Editing an antibody against a cyanobacterial DUF7734 protein

The starting design is an antibody Fv with these heavy and light variable domains: VH: QVQLVQSGAEVKKPGASVKVSCKGSGYTDERQAYHWVRQAPGQRLEWIGEILDFIGFPKYNQKFKGRVTLTVDISASTAYMELSSLRSEDTAVYYCARGEYKKGVGSEIWGQGTLVTVSS VL: DVVMTQSPLSLPVTPGEPASISCRSSQSLRYGKDKDLLNWYLQKPGQSPQLLIYGASKRFSGVPDRFSGSGSGTDFTLKISRVEAEDVGVYYCMQDKRIPQTFGQGTKVEIK

Its target is a DUF7734 domain-containing protein from Cyanobacteriota, or possibly one domain of it: MITIQEIEKYSENHPQEVLILRARDNQEEVEIMIFKGFSSNLTGSTAFDPDMPILSPDGEIISCDRILSPYNPNNPQYIEKNISPSELLKLLRENESK

A model of the two together, with the target as the first chain:
């Protein structure tokens, strides 16, 4: 099971990349931006509550995009688009082994 | 000590633009956004939008789409809100606000407000 | 947009007496099984808003325990167990689940 913390670790090691994670969380679709180890939910406003996780433990990752920084939503420069959860897991494990 | 200090009051004519600054200091949580909220005389608070500190990515209230631009100068810890094509109903106090989370303790800090008056 | 509706809009109180403010949202503010993305703010005369309660029921640091929040889903309540003179001002509920964030009309609490 892939965790947000694993993706954040990859992001810390790849500061040139912006990740857009698509997930289903609590029966709602969410987009999560991850950059330089920081995460933000793009689908809603930035909640104040410090106990609010970016993705609940039962959240299901649908896909991930790897984009060159800086992120321009009108013209993103994709490194890789629509990475499946299984492909993402392989990417994260390759990052750890190096 | 987290602080947000806004630029001073402005008087503008209809059709002009205004740019309000919000300088932050003392915060450590780069995941937070600078929020912009306004309050017209005798009216409720109205959210304008937010801009994510760590990447400078804005989110807007659709009501202001096309007239508002949010930016951040990350190196100067300063957020900006520019509102164009001003109308008299844009007369309001404009606030910036930002969260901070440090060592299990959250906080929410508001700037002092900037009065923008639009009159002919 | 999520519509936030407060009642009453004006609440004159006698110091030492309890006060209660209702807030209703047009959509559920529930996130997951146990979180509601509803905040309460106090705007004292001439001041910026200040956060009192977040997550429907969690008191922000430094807020006296006479303030309490309750409710879930679409119906929320702020209670002040014993109103003090320093509690005067306008109270707003606000949801931060959906863009745009939206505030209630405000409830003006004043000493009668």
């Amino acid at each position: 099971m892939i965790t947000i913390q694993e993706i954040e670790k990859y992001s810390e090691n790849h500061p040139q990349e912006v990740l857009i994670l698509r997930a289903r969380d609590n029966q709602e679709e969410v987009e999560i931006m991850i950059f330089k180890g920081f995460s933000s939910n793009l689908t809603g406003s930035t909640a104040f509550d410090p106990d609010m996780p970016i993705l609940s433990p039962d959240g299901e990752i649908i896909s991930c995009d790897r984009i060159l920084s800086p992120y321009n939503p009108n013209n993103p420069q994709y490194i890789e688009k629509n990475i499946s959860p299984s492909e993402l897991l392989k990417l994260l494990r390759e990052n750890e082994s190096k | 000590q987290v602080q947000l200090v806004q630029s001073g009051a402005e008087v503008k004519k209809p059709g002009a633009s205004v740019k309000v600054s919000c300088k932050g200091s003392g915060y450590t949580d780069e995941r937070q956004a600078y929020h912009w909220v306004r309050q017209a005389p005798g009216q409720r608070l109205e959210w304008i939008g937010e801009i994510l500190d760590f990447i400078g990515f804005p989110k807007y209230n659709q009501k202001f789409k096309g007239r508002v631009t949010l930016t951040v100068d990350i190196s100067a810890s300063t957020a900006y809100m520019e509102l164009s094509s001003l109308r008299s109903e844009d007369t309001a106090v404009y606030y910036c606000a930002r969260g901070e989370y440090k060592k299990g303790v959250g906080s929410e800090i508001w700037g002092q407000g900037t009065l923008v008056t639009v009159s002919s | 947009d999520v519509v936030m509706t407060q009642s009453p809009l004006s609440l004159p109180v006698t110091p030492g007496e309890p006060a209660s403010i209702s807030c209703r949202s047009s959509q559920s503010l529930r996130y997951g099984k146990d979180k509601d993305l509803l905040n309460w703010y106090l705007q004292k005369p001439g001041q910026s808003p200040q956060l009192l309660i977040y997550g429907a029921s969690k008191r922000f640091s430094g807020v006296p325990d006479r303030f309490s929040g309750s409710g879930s889903g679409t119906d929320f309540t702020l209670k002040i167990s014993r109103v003090e003179a320093e509690d005067v001002g306008v109270y707003y509920c606000m949801q931060d689940k959906r863009i745009p964030q939206t505030f209630g009309q405000g409830t003006k609490v004043e000493i009668k």

All structures and binding changes here are computed, not measured. Antibody residues carry H: (heavy) or L: (light), and unprefixed residues are the target's. Numbering is sequential along each chain.

The antibody sits around the target loop from Leu42 to Met52. H:Lys59, H:Glu50 and CDR-L3 hold the first part of this loop, while L:Leu51, L:Tyr54, L:Phe60 and H:Glu108 surround target Phe48. Hydrophobic CDR-H2 residues cover the neighbouring strands, and salt bridges reach target Glu28 and Asp49.

1. L:Asp96, in CDR-L3, hydrogen-bonds through its backbone to target Ser45. After L:Asp96 to Glu, does the antibody bind more or less avidly? Prediction: More avidly, it seems, and this design becomes the running best. The glutamate keeps that bond, rests against Ala47 and bonds to the Phe48 backbone, probably thanks to its extra methylene. Elsewhere, H:Tyr101 gains a hydrogen bond to Asp51, while L:Lys97 loses its salt bridge to Glu28.

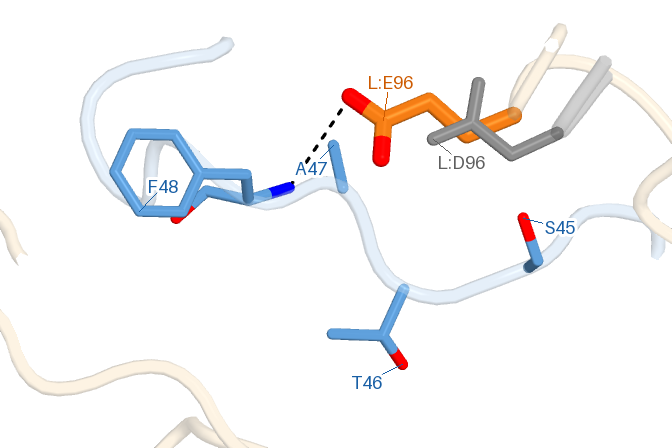
L:Asp96 to Glu, with the old side chain gray, the new one orange, and target Ser45, Thr46, Ala47 and Phe48 blue. Dashes in these pictures mark polar contacts in a single prediction; the text follows the consensus of the predictions, so the two can differ.

2. H:Lys59, in CDR-H2, lies against target Leu42 and hydrogen-bonds to the backbone of Asn41 and Gly44. Does H:Lys59 to Val weaken binding? Prediction: Yes, greatly, so the lysine stays. No reliable placement of the antibody emerges. Valine is short and has no side-chain donor, so it presumably cannot replace those bonds.

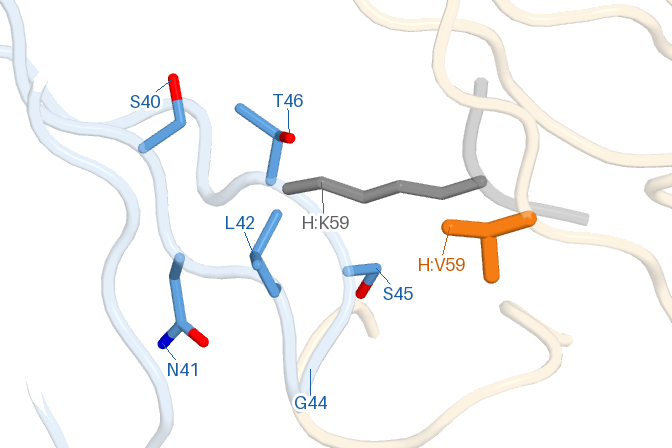
H:Lys59 to Val, beside target Asn41, Leu42 and Gly44.

3. H:Tyr101, in CDR-H3, touches target Pro50 and hydrogen-bonds to Asp51. Should you expect H:Tyr101 to His to leave binding intact, or change it? Prediction: Leave it roughly intact, and the running best keeps tyrosine. Histidine still touches Pro50 and trades Asp51 for a bond to the Phe48 backbone. Either polar ring appears to serve.

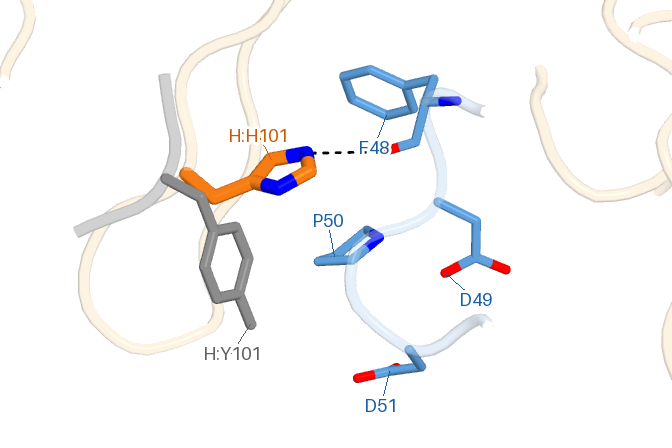
H:Tyr101 to His, with target Phe48 through Asp51.

4. H:Lys59 reaches the target backbone on either side of Leu42. True or false: H:Lys59 to Phe would boost affinity? Prediction: False; affinity falls steeply, and the edit is dropped. The modelled complex is too uncertain to read. A phenyl ring could cover leucine, but hydrophobic contact is apparently no substitute for lysine's hydrogen bonds.

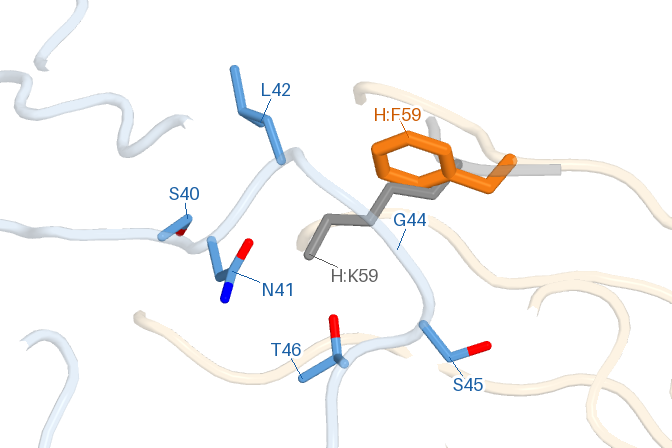
H:Lys59 to Phe, near target Asn41, Leu42 and Gly44.

5. H:His35, in CDR-H1, only grazes target Thr46. Which label fits H:His35 to Val: beneficial, detrimental or neutral? Prediction: Detrimental, so histidine remains. Valine makes no lasting target contact, and the antibody shifts. L:Lys35 gains a salt bridge to Asp49, but H:Glu50 loses its bond to the Thr46 backbone, and some packing on Phe35 and Phe38 disappears. The histidine may help position its neighbours.

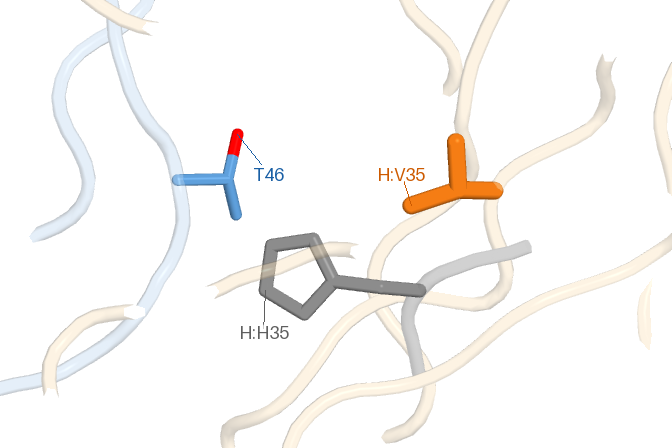
H:His35 to Val, with target Thr46.

6. L:Ile99, in CDR-L3, rests on target Gly44 and Ser45. After L:Ile99 to Ser, is binding more or less avid? Prediction: Far less avid, it seems, and the running best stands. Serine merely brushes Thr43 and Gly44, while H:Glu50 loses the Thr46 backbone and H:Tyr101 loses Asp51. These small loop residues probably need a larger nonpolar surface to lie against.

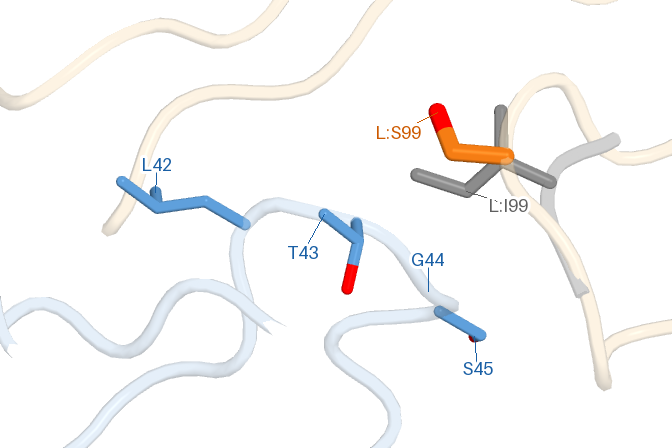
L:Ile99 to Ser, with target Leu42 through Ser45.

7. L:Ile99 covers target Gly44 and Ser45 without hydrogen-bonding to them. Does L:Ile99 to His weaken binding? Prediction: Yes, it does, so isoleucine stays. Histidine keeps the packing and adds hydrogen bonds to both residues. L:Lys97 regains Glu28, but H:Tyr101 loses Asp51 and L:Tyr31 loses Pro53. The new bonds may not repay the cost of burying a polar ring.

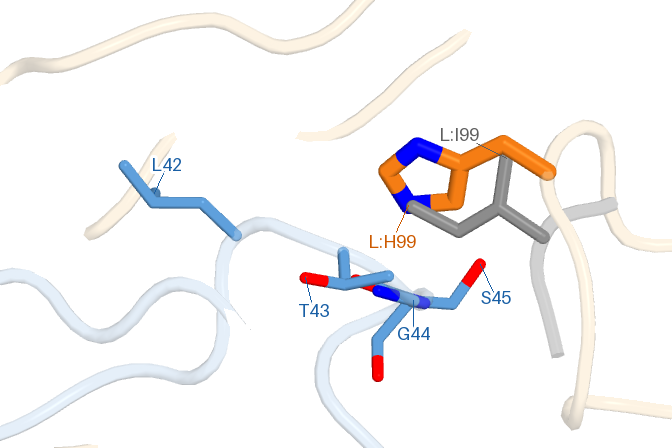
L:Ile99 to His, alongside target Leu42 through Ser45.

8. H:Lys59 donates hydrogen bonds to target Asn41 and Gly44. Should you expect H:Lys59 to His to preserve binding, or change it? Prediction: Change it, much for the worse; the edit is not kept. No dependable binding arrangement is found. Histidine can donate hydrogen bonds too, but it is shorter, stiffer and mostly uncharged, any of which could matter.

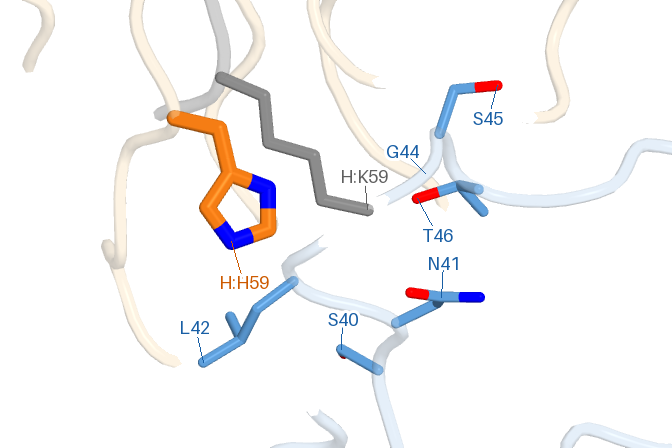
H:Lys59 to His, with target Asn41, Leu42 and Gly44.

9. In the running best, L:Lys97 of CDR-L3 only skims target Gly44 and Ser45. True or false: L:Lys97 to Ser would raise affinity? Prediction: False; affinity goes down, and lysine is retained. Serine skims the same residues, so local contacts do not explain the drop. The effect may be indirect, since H:Ala33 and H:Glu50 lose packing against Thr46, and H:Tyr101 loses its Asp51 bond.

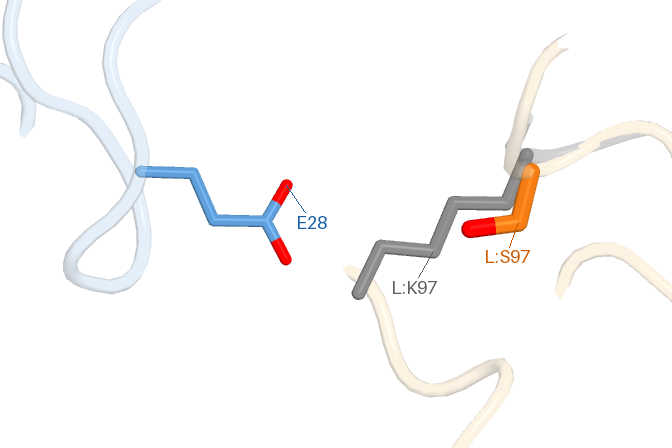
L:Lys97 to Ser, with target Glu28.

10. H:Glu50, in CDR-H2, lies against target Ser45 and Thr46, bonding to the threonine's backbone and side chain. Is H:Glu50 to Asn beneficial, detrimental or neutral? Prediction: Detrimental, and glutamate stays. Asparagine hardly reaches Thr46 and makes neither bond, while H:Ala33 loses Thr46 and L:Tyr31 loses Pro53. The shorter, neutral amide seems a poor stand-in for the carboxylate.

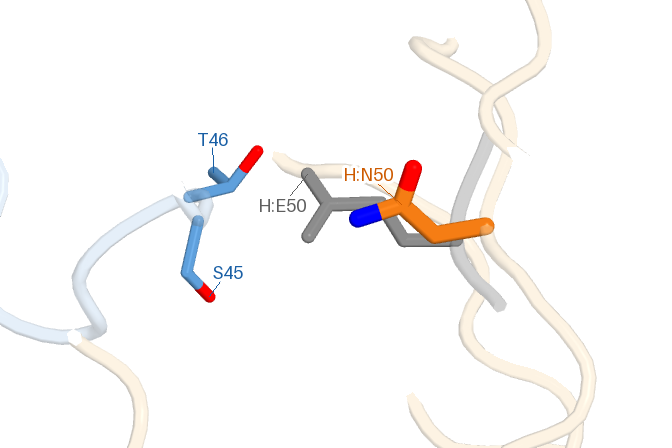
H:Glu50 to Asn, with target Ser45 and Thr46.

11. H:Glu50 grips target Thr46 through hydrogen bonds. After H:Glu50 to Ser, does the antibody bind more or less avidly? Prediction: Much less avidly, it seems, leaving the running best unchanged. Serine makes only glancing contact with Thr46. New interactions, including a salt bridge from L:Lys58 to Asp51, do not compensate. Serine is shorter than asparagine and fares worse, suggesting that reach matters.

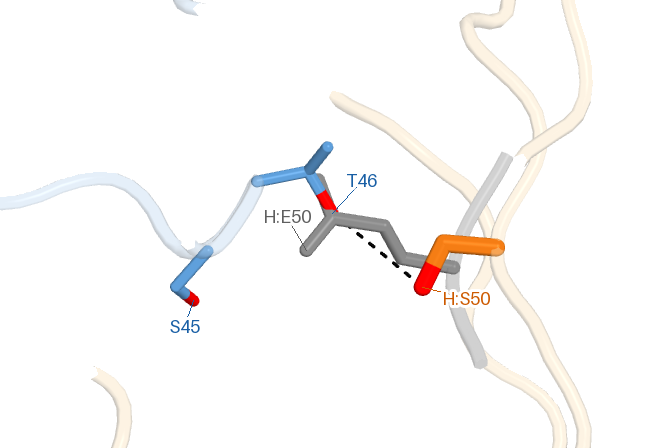
H:Glu50 to Ser, beside target Ser45 and Thr46.

12. H:Lys59 extends past target Leu42 to the loop backbone. Does H:Lys59 to Thr weaken binding? Prediction: Yes, severely, and the edit is discarded. The antibody's position becomes too doubtful to assign contacts. Threonine offers a hydroxyl, but probably holds it too far from the backbone that lysine reaches.

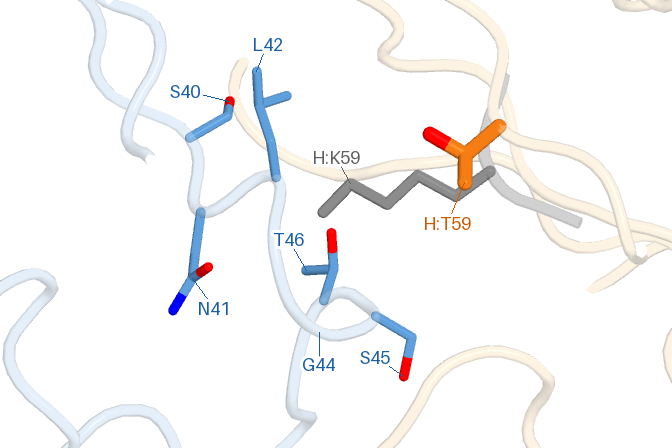
H:Lys59 to Thr, beside target Asn41, Leu42 and Gly44.

13. H:Gln32, in CDR-H1, lightly touches target Phe48 and Pro50. Should you expect H:Gln32 to Trp to leave binding intact, or change it? Prediction: Leave it about intact; the edit is not carried forward. Tryptophan finds no consistent target contact, and the antibody shifts. It gains packing on Phe48 and Phe38 while losing other contacts at Phe38 and Thr46, changes that may roughly cancel.

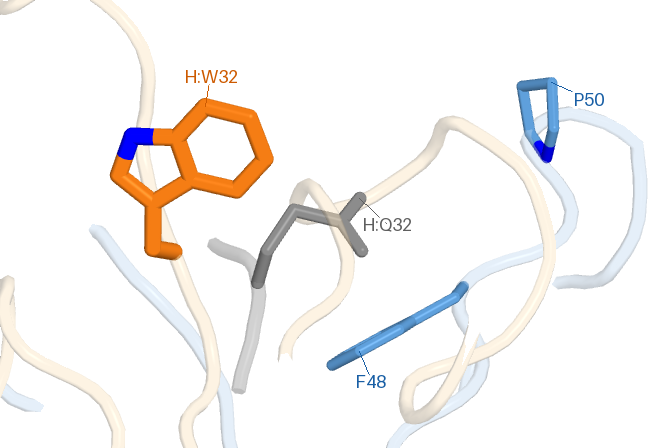
H:Gln32 to Trp, with target Phe48 and Pro50.

14. H:Lys59 presents a charged amine to the backbone of target Asn41 and Gly44. True or false: H:Lys59 to Asn would boost affinity? Prediction: False; affinity drops sharply, so lysine remains. No trustworthy complex results. As with histidine and threonine, a donor alone appears insufficient without lysine's length or charge.

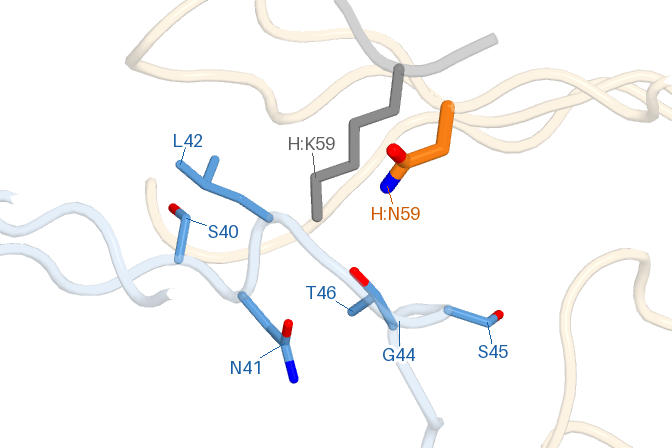
H:Lys59 to Asn, near target Asn41, Leu42 and Gly44.

15. H:Gly99, in CDR-H3, has no persistent contact with the target. Which label fits H:Gly99 to Gln: beneficial, detrimental or neutral? Prediction: Beneficial, and this design becomes the running best. Glutamine settles against Phe48, plausibly filling space that glycine leaves empty. Other contacts adjust too: H:Leu52 moves from Ser40 to Thr46, H:Ile55 gains Phe38 and Ser39, and H:Glu30 leaves Phe38.

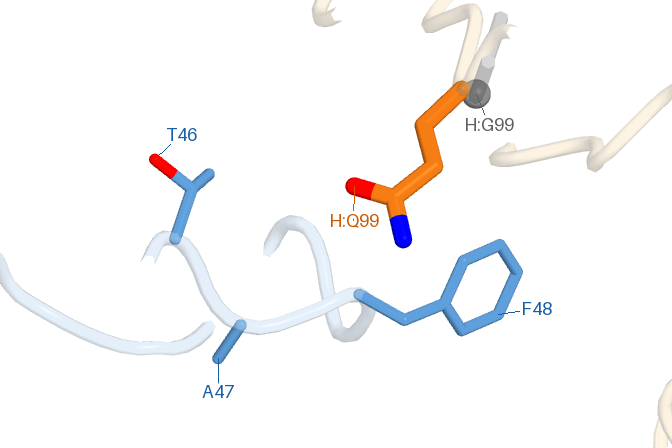
H:Gly99 to Gln, with target Thr46, Ala47 and Phe48.

The overall best design combines L:Asp96 to Glu with H:Gly99 to Gln: VH: QVQLVQSGAEVKKPGASVKVSCKGSGYTDERQAYHWVRQAPGQRLEWIGEILDFIGFPKYNQKFKGRVTLTVDISASTAYMELSSLRSEDTAVYYCARQEYKKGVGSEIWGQGTLVTVSS VL: DVVMTQSPLSLPVTPGEPASISCRSSQSLRYGKDKDLLNWYLQKPGQSPQLLIYGASKRFSGVPDRFSGSGSGTDFTLKISRVEAEDVGVYYCMQEKRIPQTFGQGTKVEIK

It is predicted to bind far better than the starting design, with moderate confidence in the modelled interface.

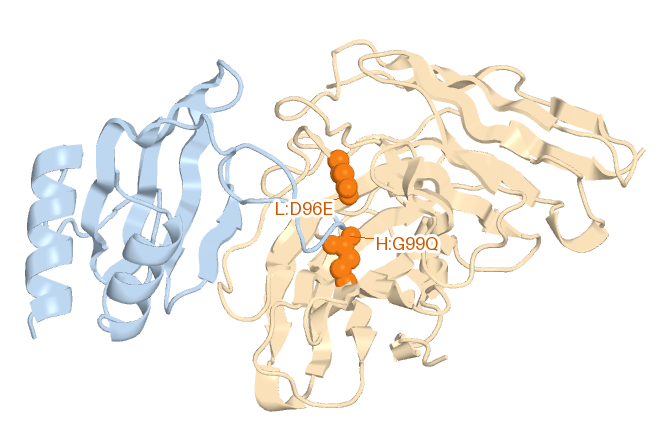
The final complex, with the target pale blue, the antibody pale orange, and the edited side chains L:Glu96 and H:Gln99 as orange spheres.

Against this target, the predictions favor side chains long enough to hydrogen-bond to the backbone from Asn41 to Phe48. That means H:Lys59 for Asn41 and Gly44, H:Glu50 for Thr46, and L:Glu96 for Phe48. They also favor close packing, with nonpolar L:Ile99 over Gly44 and Ser45, and H:Gln99 joining the residues around Phe48. At H:101, either tyrosine or histidine suits Pro50.

The final model also has hydrophobic H:Phe54, H:Ile55 and H:Phe57 over the patch containing target Met33 and Phe38, plus salt bridges from L:Lys58 to Asp49 and L:Arg98 to Glu28, though no edit tests these.

The predictions argue against replacing H:Lys59, shortening H:Glu50 or making L:Ile99 polar, even when that adds hydrogen bonds. They also favor keeping H:His35 and L:Lys97, whose faint target contacts understate the computed cost of the smaller replacements tried.